Student: What is the target, and where does the antibody sit?

Tutor: It is eukaryotic translation initiation factor 4C. The site spans several strands and neighbouring loops. Structures and outcomes here are computed, not measured.

Student: The target sequence is: KPSGKGGKNRRRGKNENESEKRELVFKEDGQEYAQVIKMLGNGRLEAMCFDGVKRLCHIRGKLRKKVWINTSDIILVGLRDYQDNKADVILKYNADEARSLKAYGELPEHGEDHLSPGVQDQPG

The starting Fv, numbered sequentially along each chain, is: VH: QVQLVQSGAEVKKPGSSVKVSCKASGGTDDSNAVIWVRQAPGQGLEWMGRIITQLGTTNYAQKFQGRVTITADKSTTTAYMELSSLRSEDTAVYYCARQTLSYDGRRHIDWGQGTLVTVSS VL: DIQMTQSPSTLSASVGDRVTITCRASQSVYSSLAWYQQKPGKAPKLLIYKASNLYSGVPSRFSGSGSGTEFTLTISSLQPDDFATYYCQQDYRYRFTFGQGTKLEIK

Folding the sequences together gives this model.
Amino acid sequence: KPSGKGGKNRRRGKNENESEKRELVFKEDGQEYAQVIKMLGNGRLEAMCFDGVKRLCHIRGKLRKKVWINTSDIILVGLRDYQDNKADVILKYNADEARSLKAYGELPEHGEDHLSPGVQDQPG
Amino acid sequence: QVQLVQSGAEVKKPGSSVKVSCKASGGTDDSNAVIWVRQAPGQGLEWMGRIITQLGTTNYAQKFQGRVTITADKSTTTAYMELSSLRSEDTAVYYCARQTLSYDGRRHIDWGQGTLVTVSS
Amino acid sequence: DIQMTQSPSTLSASVGDRVTITCRASQSVYSSLAWYQQKPGKAPKLLIYKASNLYSGVPSRFSGSGSGTEFTLTISSLQPDDFATYYCQQDYRYRFTFGQGTKLEIK
Repeated sequence: KPSGKGGKNRRRGKNENESEKRELVFKEDGQEYAQVIKMLGNGRLEAMCFDGVKRLCHIRGKLRKKVWINTSDIILVGLRDYQDNKADVILKYNADEARSLKAYGELPEHGEDHLSPGVQDQPG
Repeated sequence: QVQLVQSGAEVKKPGSSVKVSCKASGGTDDSNAVIWVRQAPGQGLEWMGRIITQLGTTNYAQKFQGRVTITADKSTTTAYMELSSLRSEDTAVYYCARQTLSYDGRRHIDWGQGTLVTVSS
Repeated sequence: DIQMTQSPSTLSASVGDRVTITCRASQSVYSSLAWYQQKPGKAPKLLIYKASNLYSGVPSRFSGSGSGTEFTLTISSLQPDDFATYYCQQDYRYRFTFGQGTKLEIK
């Protein structure tokens, strides 16, 4: 079947059954979280990294084929040792992942000094 | 060459608030972040918080959470730090700093001259 | 918030000495560690970022090393201009924190 086949729902893989989501990726040494400010075309974008540095980011062709990245998306980038104004896109987070990162305290909160119970620093 | 000019010294009573400004002059507002740091007399540096100006995103040190508010006004190239419920322990010099990128892609950080805030009865 | 602890708190040394200041983080900050120099009445000056990168205009006698939880700032041959207070700061977590400072004095 499908695909499980699909069947199992045959169209399984692409739907990603949100219940089988990939493991949340946290930043590591040499990486930074960022928000896309502007798409530049030709596999490039400008992002504001949460270390406070705006960077020109390159999207590898393999990743471009897998995902569509838009302005305001949250991404993970790999930093360069010698060019602090450039970076390479590692992955794009979906909305649920971005919310989880915020709940873990990995991302800044926008203008917020009062948080609703149940979502603060606690994964969902 | 961007100059960061902070508002003048202030004397405040306990329980009041202070709002210190930090204006970038002599250039365009191309800063990525504005950072606020203070230093009490004879003491070390304390990071208070920052704002990523284009996103409006703020982060505050745990010690100041709930008492500090950092904002930025792009039209006037001015950032502000407001500290409420002042106590004598808040007597300090308050510094702003602005982070930008240089032409060669290196980080550049400029500091304001500092603003003395004295909290006394 | 991540605590940063410097040692020593005060260091007495002579011109020409090699001096080392250490900084420990309460949890890993990887390489996201900066060093600042400050003289009385002045704003801090950035010396080192990302643990080991020399900031523009900083003399090559300054160097930084370390990763994870332990970092060092080294001045290979102390000059008169280097007597100041030095601070480490982590910038890995977005609630940044400074160490308590190390005052470097003339012996």

Evaluate heavy Arg107→Lys with light Tyr30→Glu: better, worse or equivalent?

Tutor: A far worse binder, as predicted, with no reliable pose. Heavy Arg107 forms salt bridges with target Asp51 and Asp84, and light Tyr30 rests against target Asp29. Lysine may bridge less well, or glutamate may repel Asp29.

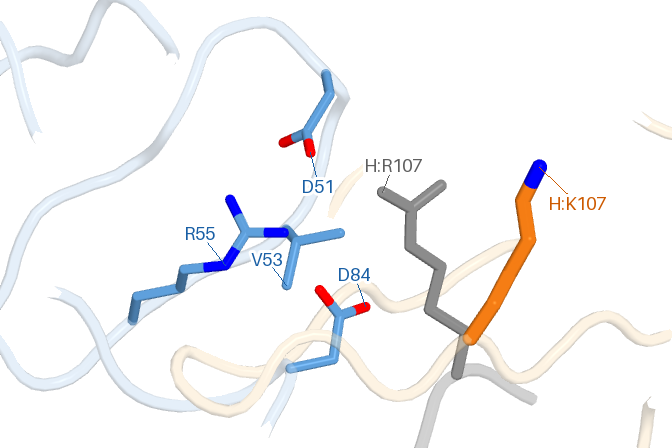
Heavy Arg107→Lys laid onto the earlier pose near target Asp51 and Asp84, with the old side chain gray, the new orange and target residues blue. Here and below, any dashes link polar atoms that lie close in one sampled model; the text follows the consensus of the predictions, so the two can differ.

Student: Is heavy Gln54→Leu with light Tyr30→Ser an improvement?

Tutor: No, it's predicted to be on par. Heavy Leu54 trades a hydrogen bond to target Lys54 for packing on target Ile37, while light Ser30 hydrogen-bonds to target Asp29. The gains and losses may cancel.

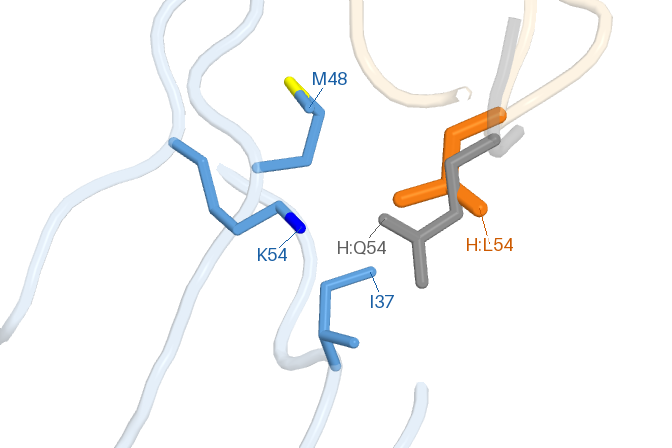
Heavy Gln54→Leu beside target Ile37, Met48 and Lys54.

Student: Would you expect heavy Thr58→His with heavy Arg107→Asp to loosen the hold?

Tutor: Yes, it loosens in the model. Heavy Asp107 loses both salt bridges and puts negative charge near target Asp84, the likely cost. Heavy position 58 switches its hydrogen bond from the backbone of target Gly111 to that of Glu109.

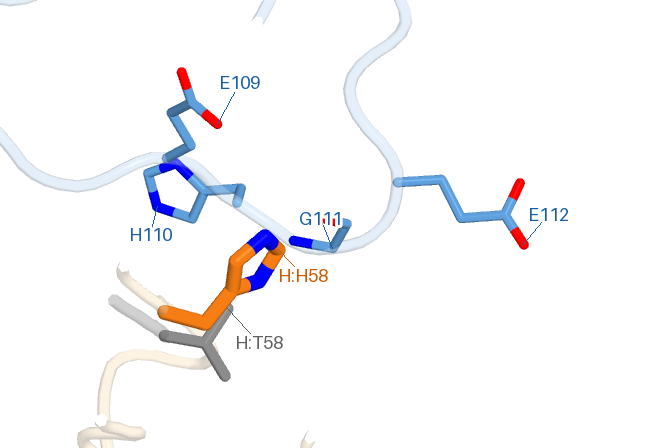
Heavy Thr58→His beside target Glu109 and Gly111.

Student: Is heavy Asn32→Ala with light Tyr94→Phe an upgrade?

Tutor: No, it's a large predicted downgrade, leaving no dependable pose. Heavy Asn32 lies against target Met48. Light Tyr94 packs on target Phe50 and Pro108 and hydrogen-bonds to target Glu32. Phenylalanine lacks the hydroxyl for that bond, though either mutation could be responsible.

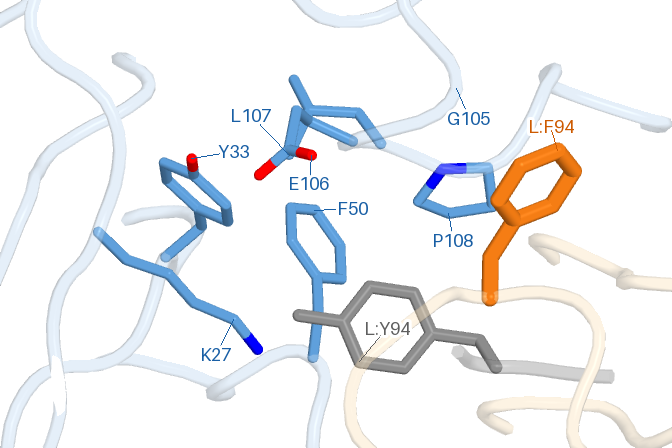
Light Tyr94→Phe near target Phe50 and Pro108.

Student: True or false: with heavy Asn32→Ser and heavy Ala33→Gln, the antibody binds less well.

Tutor: False; it's predicted to bind better, and this becomes the parent sequence. Heavy Ala33 only grazes target Gly52, whereas glutamine packs there and hydrogen-bonds to the backbone of target Asp51. That reach plausibly outweighs heavy Ser32 leaving target Met48.

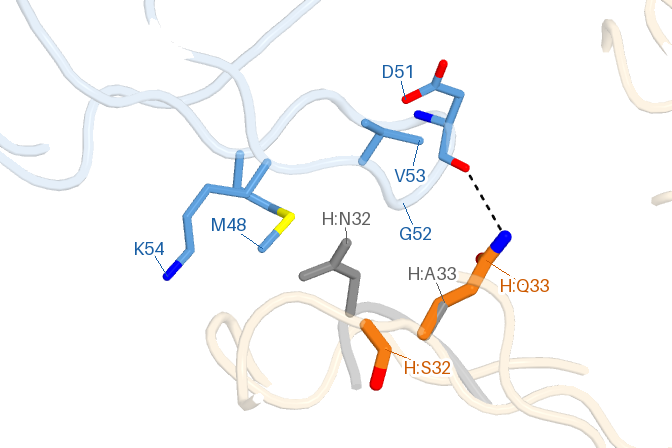
Heavy Asn32→Ser and Ala33→Gln near target Met48, Asp51 and Gly52.

Student: How do heavy Ser31→Val, Arg50→Leu and Gly105→Arg compare with the new parent sequence?

Tutor: They make a worse binder, computationally, and the pose shifts. Heavy Leu50 cannot make arginine's hydrogen bond to the backbone of target Phe50. Heavy Arg105 reaches the backbone of target Asp81 and heavy Val31 brushes target Gly52, apparently too little to compensate.

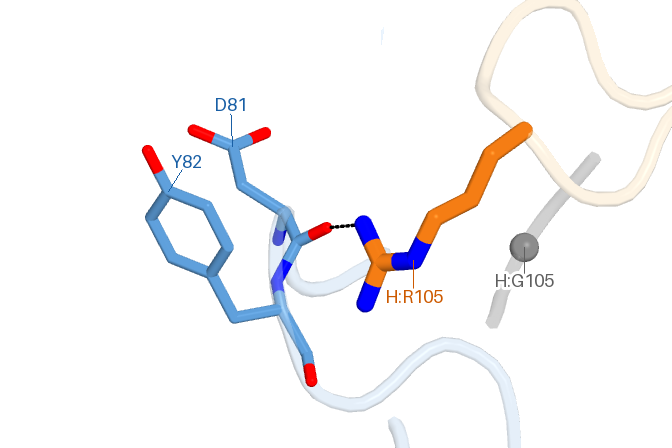
Heavy Gly105→Arg near target Asp81 and Tyr82, with the old binder laid onto the new pose.

Student: Do heavy Gln54→Ile, heavy Leu101→Gln and light Ser32→His improve on the parent sequence?

Tutor: Yes, a predicted improvement, and all three carry forward. Heavy Ile54 gives up the bond to target Lys54 but covers hydrophobic target Ile37 and Met48. Heavy Gln101 keeps packing on target Val53 and Asn85, and light His32 just reaches target Asp29. Leucine makes the same contacts at heavy 54 in a step with no gain, so the credit is uncertain.

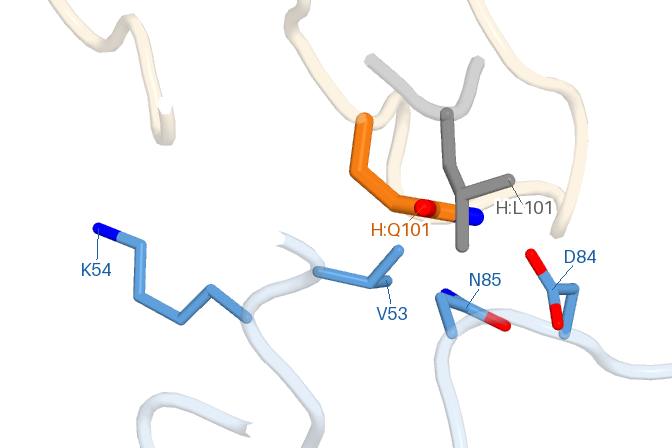
Heavy Leu101→Gln beside target Val53, Asp84 and Asn85.

Student: Would heavy Ser32→Leu, light Arg93→Lys and light Tyr94→Arg weaken the hold?

Tutor: Yes, it's expected to loosen greatly, and no credible pose emerges. In the parent sequence, heavy Ser32 bonds to the backbone of target Gly52, light Arg93 pairs with target Glu106, and light Tyr94 bonds to target Lys27 and Glu32. Arginine at light 94 removes the ring and may repel Lys27.

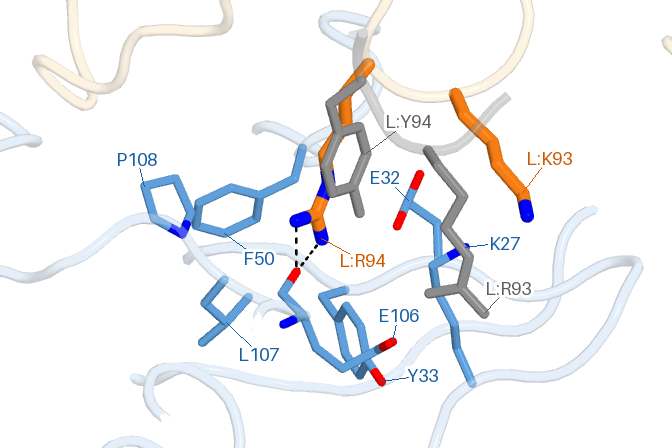
Light Tyr94→Arg and Arg93→Lys near target Lys27, Glu32, Phe50 and Glu106.

Student: Is heavy Ile54→Leu with light Tyr94→Lys an upgrade?

Tutor: No, it's a steep modelled downgrade, with a shifted pose. Heavy Leu54 keeps isoleucine's contacts, so suspicion falls on light Lys94. It loses tyrosine's hydrogen bonds and packing, and brings positive charge near target Lys27.

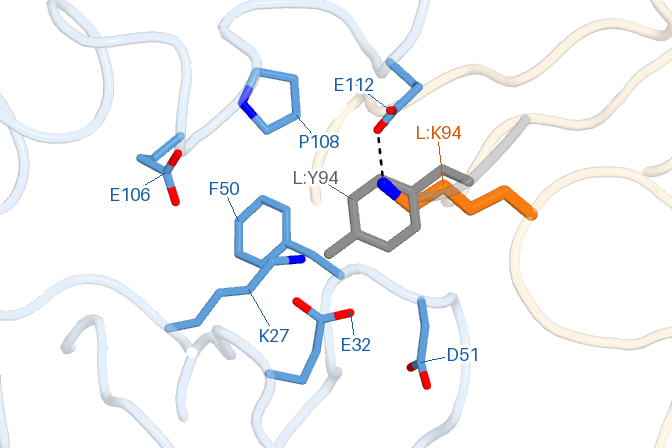
Light Tyr94→Lys near target Lys27, Glu32 and Phe50.

Student: True or false: heavy Leu55→Ala with heavy Gly56→Asp weakens binding.

Tutor: True, it's predicted to bind far less well, with no trustworthy pose. Heavy Leu55 covers target Gln35, Met48 and Phe50, which alanine is probably too short to do. Heavy Asp56 also adds negative charge where glycine skims target Glu112 and Asp113.

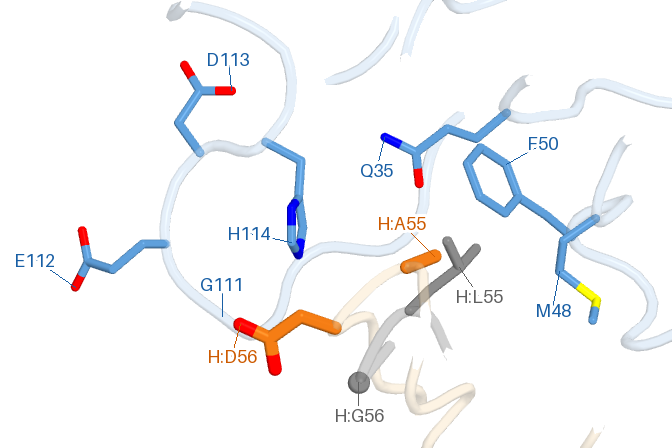
Heavy Leu55→Ala and Gly56→Asp near target Met48, Phe50, Glu112 and Asp113.

Student: Evaluate heavy Thr57→Leu with light Asn53→Thr.

Tutor: A better binder by prediction, and the new parent sequence. Heavy Thr57 packs only on target Pro108; leucine also reaches target Phe50 and His110. Light position 53 makes no lasting contact either way, so the added hydrophobic packing is the likelier cause. Elsewhere, light His32 gains a hydrogen bond to target Asp29.

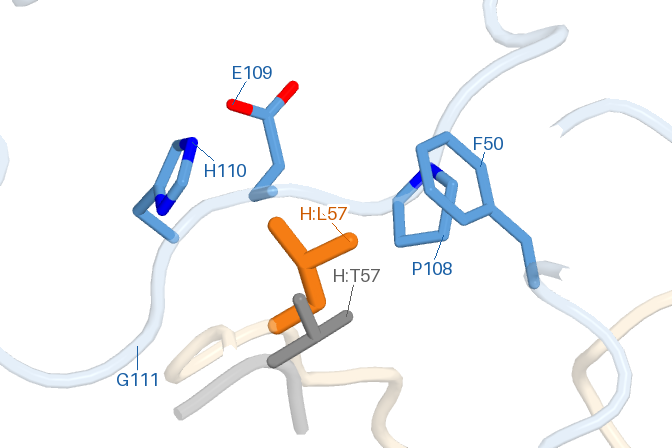
Heavy Thr57→Leu beside target Phe50, Pro108 and His110.

Student: Is heavy Gly56→Asp with light Tyr30→Trp an improvement?

Tutor: No, the prediction is a step backward. Heavy Gly56 shares a backbone hydrogen bond with target Gly111, which aspartate loses, perhaps because the close approach leaves little room. Light Trp30 still packs on target Asp29, although light His32 loses its bond there.

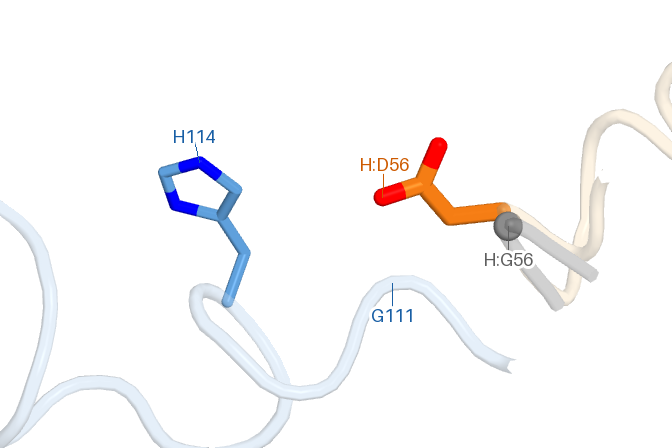
Heavy Gly56→Asp near target Gly111 and His114.

Student: Would you expect heavy Ser32→Tyr, heavy Tyr103→Glu and light Tyr30→Gly to loosen the hold?

Tutor: No, the modelled hold is about unchanged. Neither residue at heavy 32 makes steady contact now. Heavy Glu103 loses a backbone hydrogen bond to target Asn85, and light Gly30 and His32 both let go of target Asp29. These contacts seem dispensable.

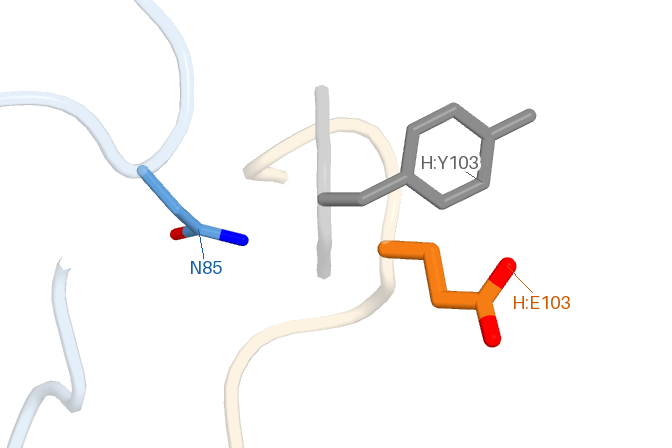
Heavy Tyr103→Glu beside target Asn85.

Student: Is heavy Tyr103→Glu with light Tyr94→Pro an upgrade?

Tutor: No, it's a computed downgrade. Light Pro94 packs on target Gly105 and Glu106, abandoning tyrosine's contacts with target Lys27, Glu32, Phe50 and Pro108. Since heavy Glu103 is tolerated in the previous step, proline is the likelier cause.

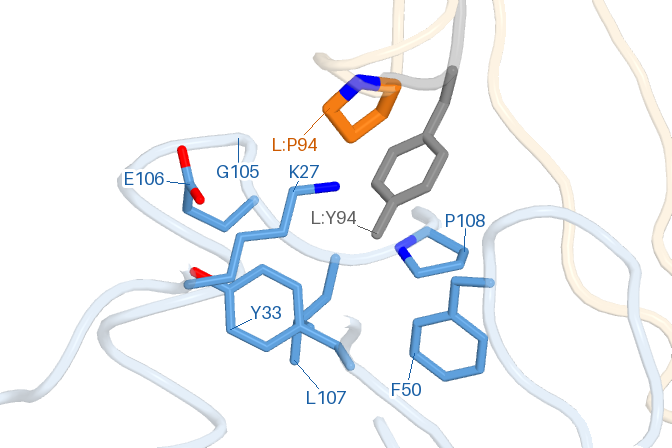
Light Tyr94→Pro near target Phe50, Gly105, Glu106 and Pro108.

Student: True or false: with heavy Ser31→Ala and heavy Thr58→Ser, the antibody no longer binds as well.

Tutor: False; it's predicted to bind about as well. Heavy Ala31 still rests on target Lys54. Heavy Ser58 loses threonine's hydrogen bonds to the backbone of target Glu109, which suggests they contribute little.

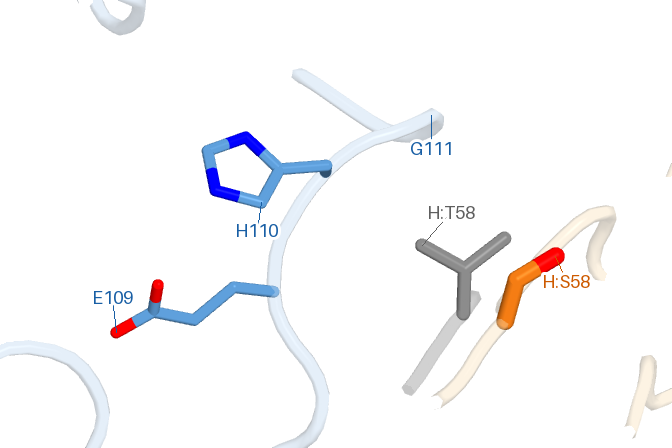
Heavy Thr58→Ser near target Glu109, His110 and Gly111.

Student: Evaluate light Tyr30→Asn with light Lys50→Arg.

Tutor: A far worse binder in the model. Light Arg50 keeps the salt bridge to target Asp84, though heavy Gln101 loses its bond to that residue's backbone. Light Asn30 leaves target Asp29, but glycine does so without evident cost. The contacts don't explain so large a drop.

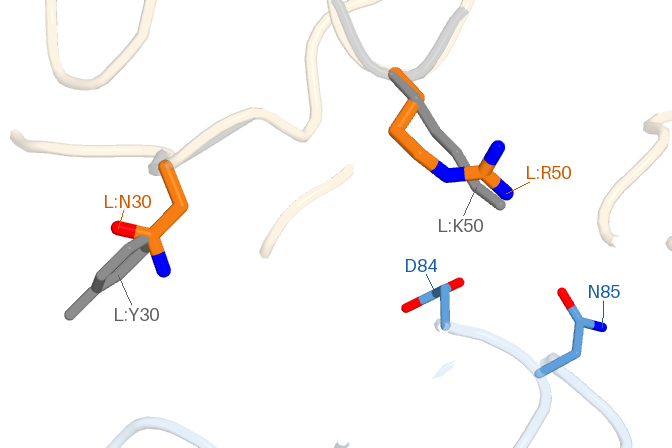
Light Lys50→Arg and Tyr30→Asn, with target Asp84 and Asn85 drawn and the old binder laid onto the new pose.

Student: Which design comes out best?

Tutor: The parent sequence reached with heavy Thr57→Leu and light Asn53→Thr. It also carries heavy Asn32→Ser, Ala33→Gln, Gln54→Ile and Leu101→Gln, plus light Ser32→His. It is predicted to bind far better than the start, with a confidently modelled interface.

Its sequence is: VH: QVQLVQSGAEVKKPGSSVKVSCKASGGTDDSSQVIWVRQAPGQGLEWMGRIITILGLTNYAQKFQGRVTITADKSTTTAYMELSSLRSEDTAVYYCARQTQSYDGRRHIDWGQGTLVTVSS VL: DIQMTQSPSTLSASVGDRVTITCRASQSVYSHLAWYQQKPGKAPKLLIYKASTLYSGVPSRFSGSGSGTEFTLTISSLQPDDFATYYCQQDYRYRFTFGQGTKLEIK

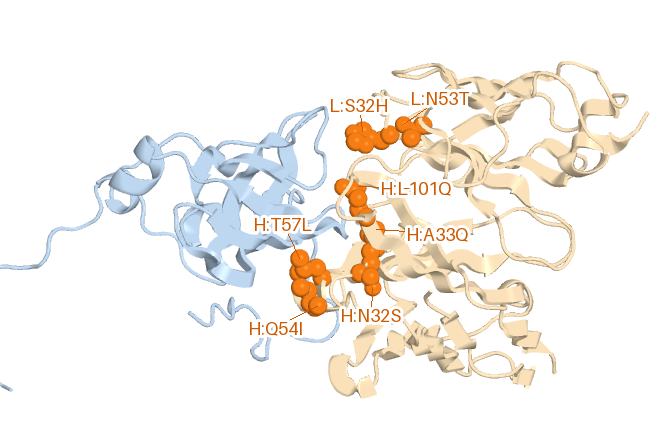
The final complex, target pale blue and binder pale orange, with side chains that differ from the start as orange spheres.

Student: What does this target want from a binder?

Tutor: The predictions favor hydrophobic side chains at heavy 52, 54, 55 and 57, covering target Met48, Phe50 and Pro108, with glycine at heavy 56 against the target backbone. They favor tyrosine at light 94, combining ring packing with hydrogen bonds to target Lys27 and Glu32; every step replacing it fares worse.

Around that core, they favor heavy Arg50 and Gln101 bonding to the target backbone, light Lys50 facing target Asp84 and light Arg93 facing target Glu106. Heavy Gln33 and Arg107 seem worth keeping, though neither shows steady contact in the final model. Heavy 31, 58 and 103 look more tolerant.

They argue against shrinking heavy Leu55, putting positive charge at light 94, or placing aspartate at heavy 56 or 107, near acidic parts of the target. Because the mutations come in groups, each single-position preference remains an inference.